User: A lone tryptophan stands out at this site on an AcrR family transcriptional regulator from Actinomycetota. How does my minibinder meet the site?

Target: MVDDARAGTPAPAGTRPDGRQARWDRHNQERRRRILDAAVAVIEAHEPGAEVHVQQIAAEAGLSRTVVYRHFADRADLDRAVQEAVLEQLWAELLPSITLDGTIPQIIERVVATYVGWAVAHPSLHRMAERDATGAGPGPLEQGLARIAEQVVGLITTAVDILGLDLAEDEQAALDPLVFGLVGAVFSAVRRWIARPVREPDAPRLVELVTHSVWFTVQGHARGLGIELHARQPVEELLAAAAGAAS

Starting binder: DDDEDDKEKLAFLLRIVIKALKRLNKFGDDVAEDVADVFEKFIKKHVGKMSLPKLLKKILDKLIQVWFYLWHHPGNDDDFEDFLEDLLDDFDD

Model: That tryptophan is the target's W91. Binder helix 3 lies against the target's hydrophobic L95, I98, L100, L155 and L239, while helix 1 forms salt bridges with target E150 and D161. All structures and binding effects here are computed, and confirming them would take experiments. Each variant is compared with the template, the best design so far.

User: What happens with F to L at position 12 and W to S at position 67?

Model: Computed binding stays about level, so the template stands. Leucine in helix 1 still touches target A246. Serine in helix 3 keeps the hydrogen bond to target Q151 but loses the ring's packing against Q151 and L155, suggesting that bulk is dispensable.

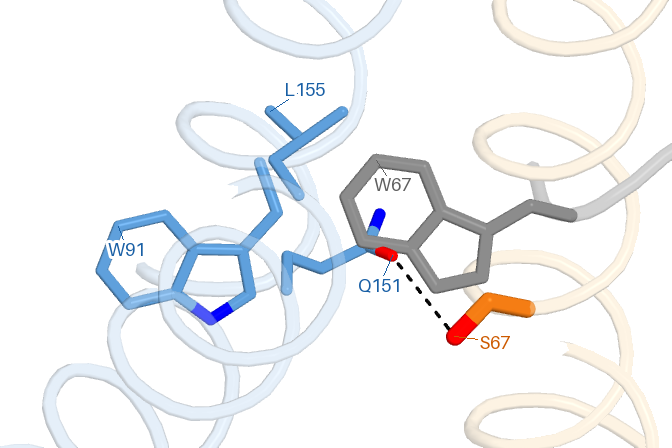
W to S at position 67 is shown with the old side chain gray, the new one orange, and target W91, Q151 and L155 blue. Dashes in these pictures mark polar contacts in a single prediction; the description keeps to bonds found in a majority of the models.

User: And K to H at position 19 with I to W at position 64?

Model: Computed binding goes down. Histidine only grazes target D161, where lysine rested, and binder R23 loses its salt bridge there. Tryptophan leaves target L100 for I98, Q151 and L155. Either change could be responsible.

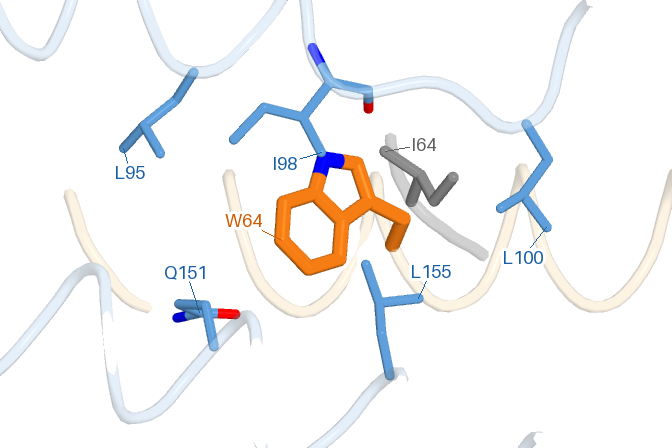
I to W at position 64 appears with target I98, L100, Q151 and L155.

User: What about K to Q at position 57?

Model: This sends computed binding down. The helix 3 lysine lies against target L100 and L239 and pairs with D101. Neutral glutamine retains only L239, so the lost charge or packing probably matters.

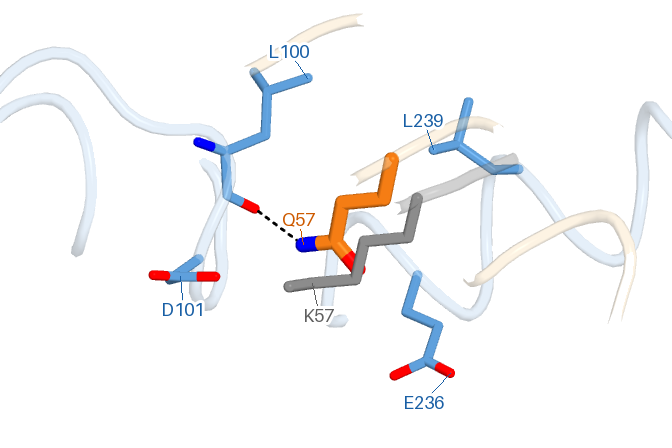
K to Q at position 57 is drawn with target L100, D101 and L239.

User: And K to R at position 57?

Model: Computed binding holds steady, and lysine stays. Arginine keeps target L100, leaves L239 and moves the salt bridge from D101 to E236. A long, positive side chain seems to suit either acidic partner.

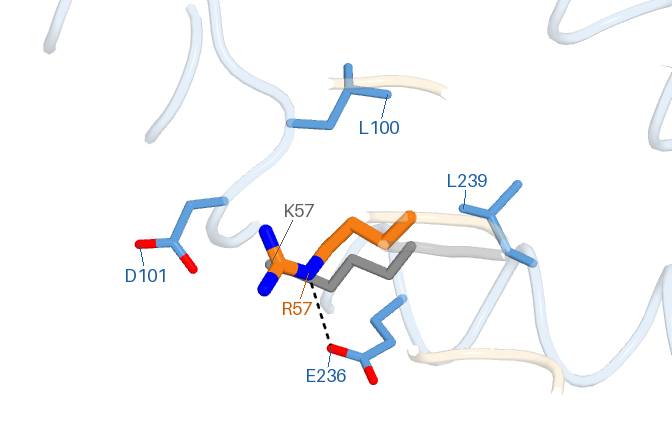
K to R at position 57 appears with target L100, D101 and E236.

User: What of F to Y at position 12, A to V at position 20 and W to S at position 71?

Model: Computed binding hardly moves, leaving the template as it is. Tyrosine keeps target A246, valine meets T158 more fully than alanine, and serine gives up tryptophan's packing against R147 and Q151. These effects may be small or may cancel.

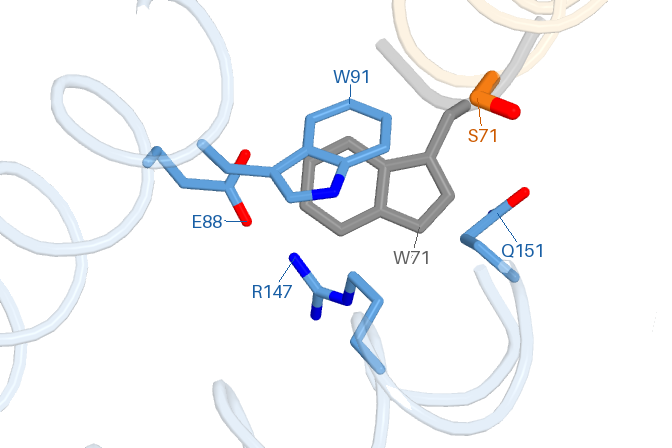
W to S at position 71 is shown with target W91, R147 and Q151.

User: How does H to L at position 73 fare?

Model: Computed binding goes up sharply, and this variant becomes the template. The loop histidine has no stable partner, whereas leucine settles against target E88, W91 and A92, plausibly shielding nonpolar surface around the tryptophan from water. The binder also shifts: its K19 replaces R23 in pairing with target D161, its R23 hydrogen-bonds to the target's E150 backbone, and its L56 reaches target I162.

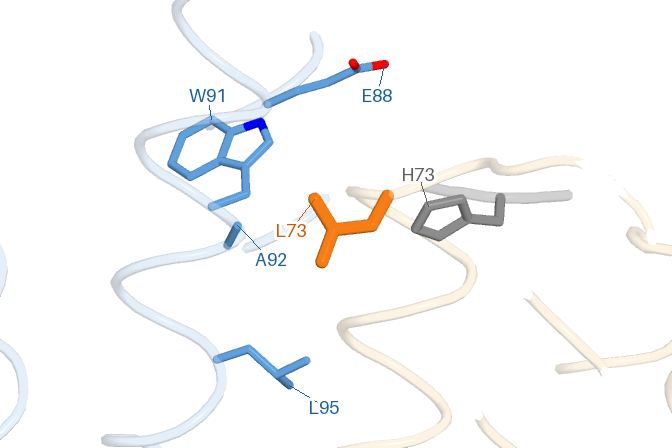
H to L at position 73 appears with target E88, W91 and A92, the old binder superimposed on the new pose.

User: What about N to K at position 25 with L to F at position 56?

Model: Computed binding goes down steeply. In the template, binder N25 makes no lasting contact, while L56 rests against target I162 and L239. The variant cannot be placed reliably, so contacts cannot explain the drop or separate the changes.

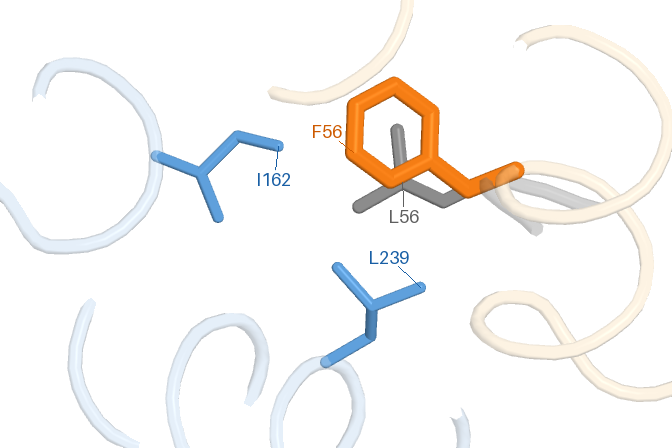
L to F at position 56 is drawn with target I162 and L239.

User: And D to T at position 61, W to D at position 67 and W to S at position 71?

Model: Computed binding goes up, and all three changes join the template. Threonine keeps the hydrogen bond to the target's L100 backbone while removing a negative charge beside D101. Binder D67 retains target Q151 but loses G154, and binder S71 trades target R147 and E150 for a hydrogen bond to Q151. Elsewhere, binder Q65 gains a hydrogen bond to the target's I98 backbone. Relief of charge repulsion is a plausible reason, though no variant isolates it.

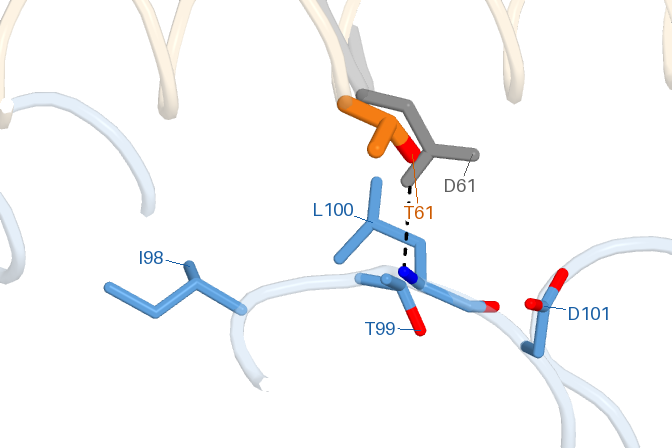
D to T at position 61 appears with target T99, L100 and D101.

User: What does P to A at position 53 do?

Model: It leaves computed binding about the same and is not kept. Both residues touch target L239 and A240 from helix 3, so the proline ring seems unnecessary.

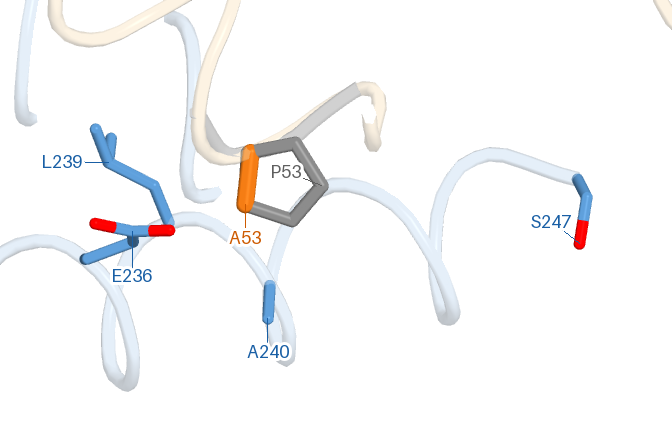
P to A at position 53 is shown with target L239 and A240.

User: And P to S at position 74?

Model: Computed binding is essentially unchanged, so proline remains. Serine loses the loop proline's contact with target E88, while binder L73 gains target L95 and binder L60 gains target L239, perhaps compensating.

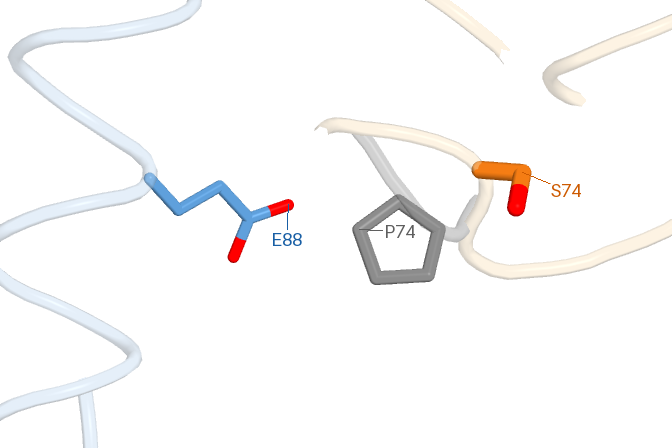
P to S at position 74 appears with target E88.

User: What about V to E at position 38, L to K at position 52 and D to A at position 79?

Model: Computed binding stays level, and none is adopted. Binder positions 38 and 79, in helices 2 and 4, have no persistent target contact before or after. Lysine touches target A243 as leucine does, presumably through its hydrocarbon stem.

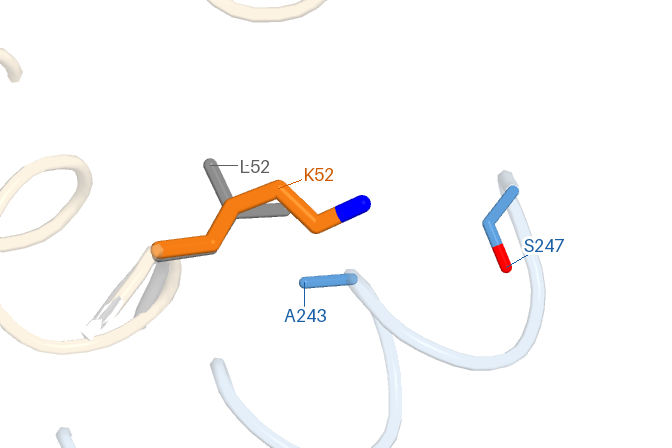
L to K at position 52 is drawn with target A243 and S247.

User: And V to L at position 35, L to K at position 52 and P to K at position 74?

Model: There is no clear movement in computed binding, so the template stands. Binder K52 adds hydrogen bonds to target S247 and the A243 backbone, binder K74 loses target E88, and position 35 stays off the interface. The new bonds may merely replace bonds to water.

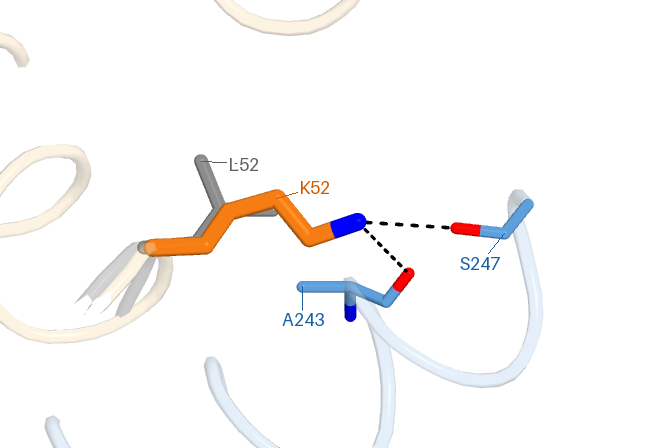
L to K at position 52 appears with target A243 and S247.

User: What happens with L to Y at position 13 and L to F at position 56?

Model: Computed binding goes up, and both changes enter the template. Unlike the leucine it replaces, tyrosine reaches from helix 1 to target L239 and A243, hydrogen-bonding to the L239 backbone. Binder F56 gives up target L239, while binder F12 gains target I162 and A242. Tyrosine may be taking over this patch, but its effect is not isolated. The earlier drop involving F56 evidently depends on the surrounding sequence.

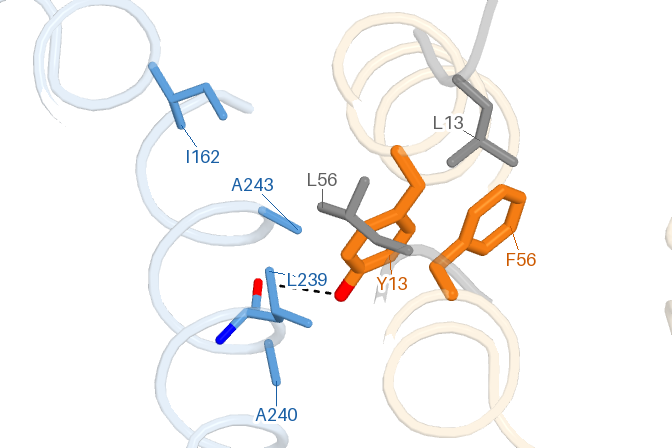
L to Y at position 13 and L to F at position 56 appear with target I162, L239 and A243.

User: And Q to N at position 65 with F to M at position 68?

Model: Computed binding goes far down, with no dependable pose. In the template, binder Q65 hydrogen-bonds to the target backbone at L95 and I98, and binder F68 nestles among target W91, L95, I98, I148 and Q151. Shorter asparagine might not reach, or flexible methionine might fill the ring's space poorly.

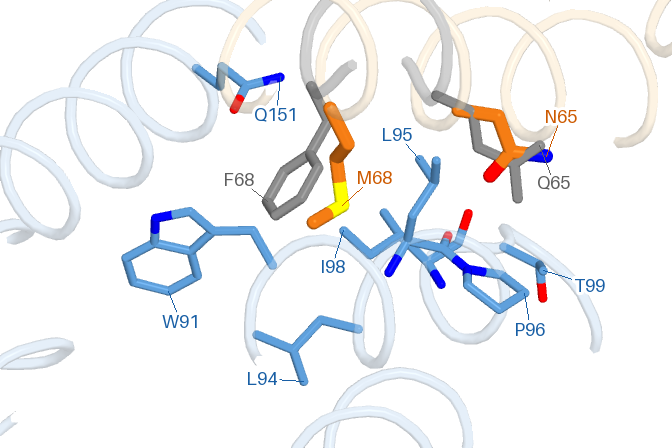
Q to N at position 65 and F to M at position 68 are overlaid on the template's pose, with target W91, L95 and I98.

User: What about E to A at position 8?

Model: Computed binding barely shifts, and glutamate stays. Either residue only brushes target S247 from helix 1, suggesting a peripheral position.

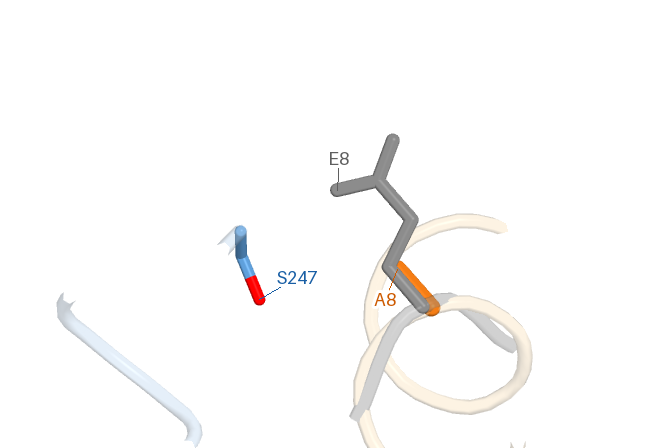
E to A at position 8 is shown with target S247.

User: And V to E at position 38, P to A at position 53 and P to G at position 74?

Model: Computed binding roughly matches the template's, so nothing carries forward. Position 38 remains out of contact, alanine preserves the packing against target A240, and glycine lets go of target E88, again at little apparent cost.

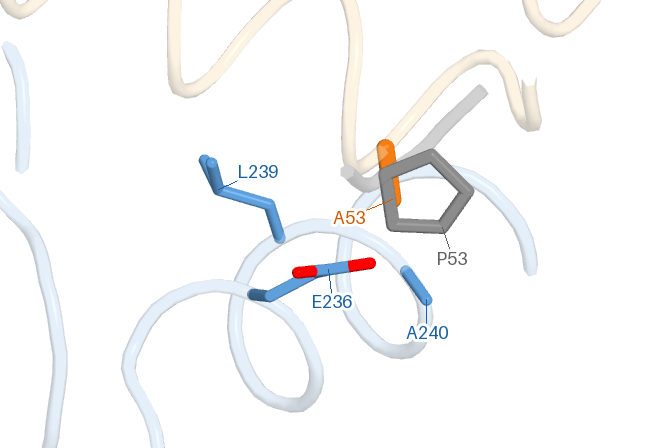
P to A at position 53 appears with target E236, L239 and A240.

User: What of R to Q at position 23, P to S at position 53 and Q to L at position 65?

Model: Computed binding goes down heavily, and the variant's placement is uncertain. In the template, binder R23 hydrogen-bonds to target T158 and the G154 backbone, and binder P53 touches target A240. A leucine side chain cannot make Q65's hydrogen bonds to the target. Both variants replacing Q65 fall steeply, which implicates it, although each carries other changes.

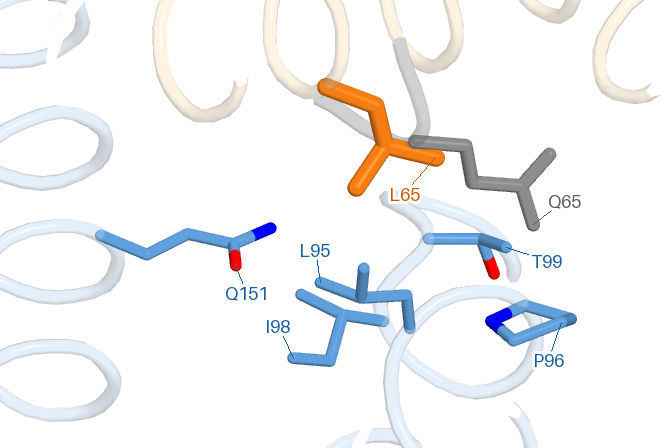
Q to L at position 65 is drawn with target L95, P96 and I98.

User: Which design comes out best, and what does this target want?

Model: The current template leads, with computed binding far above the start and a confidently predicted interface. It carries Y13, F56, T61, D67, S71 and L73.

Final binder: DDDEDDKEKLAFYLRIVIKALKRLNKFGDDVAEDVADVFEKFIKKHVGKMSLPKLFKKILTKLIQVDFYLSHLPGNDDDFEDFLEDLLDDFDD

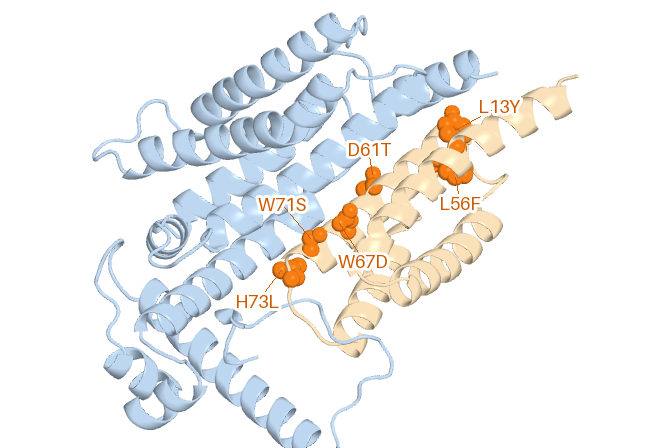
The whole complex shows the target pale blue, the binder pale orange, and side chains differing from the start as orange spheres.

The predictions most clearly favor hydrophobic leucine at binder position 73, against target W91, and a long, positive side chain at 57, near target D101 and E236. Combined changes give less direct support to an aromatic ring at 68, glutamine at 65 for reaching the target backbone, and a neutral hydrogen-bonding residue at 61. On helix 1, they favor Y13 against target L239, accompanied by F56 on helix 3, and keeping K19 and R23 facing target D161 and T158.

Binder positions 8, 52 and 74 look tolerant, and 67 and 71 need no bulky ring. The predictions argue against removing the charge at 57 and, more tentatively, against an acid at 61, tryptophan at 64, or replacing Q65 and F68.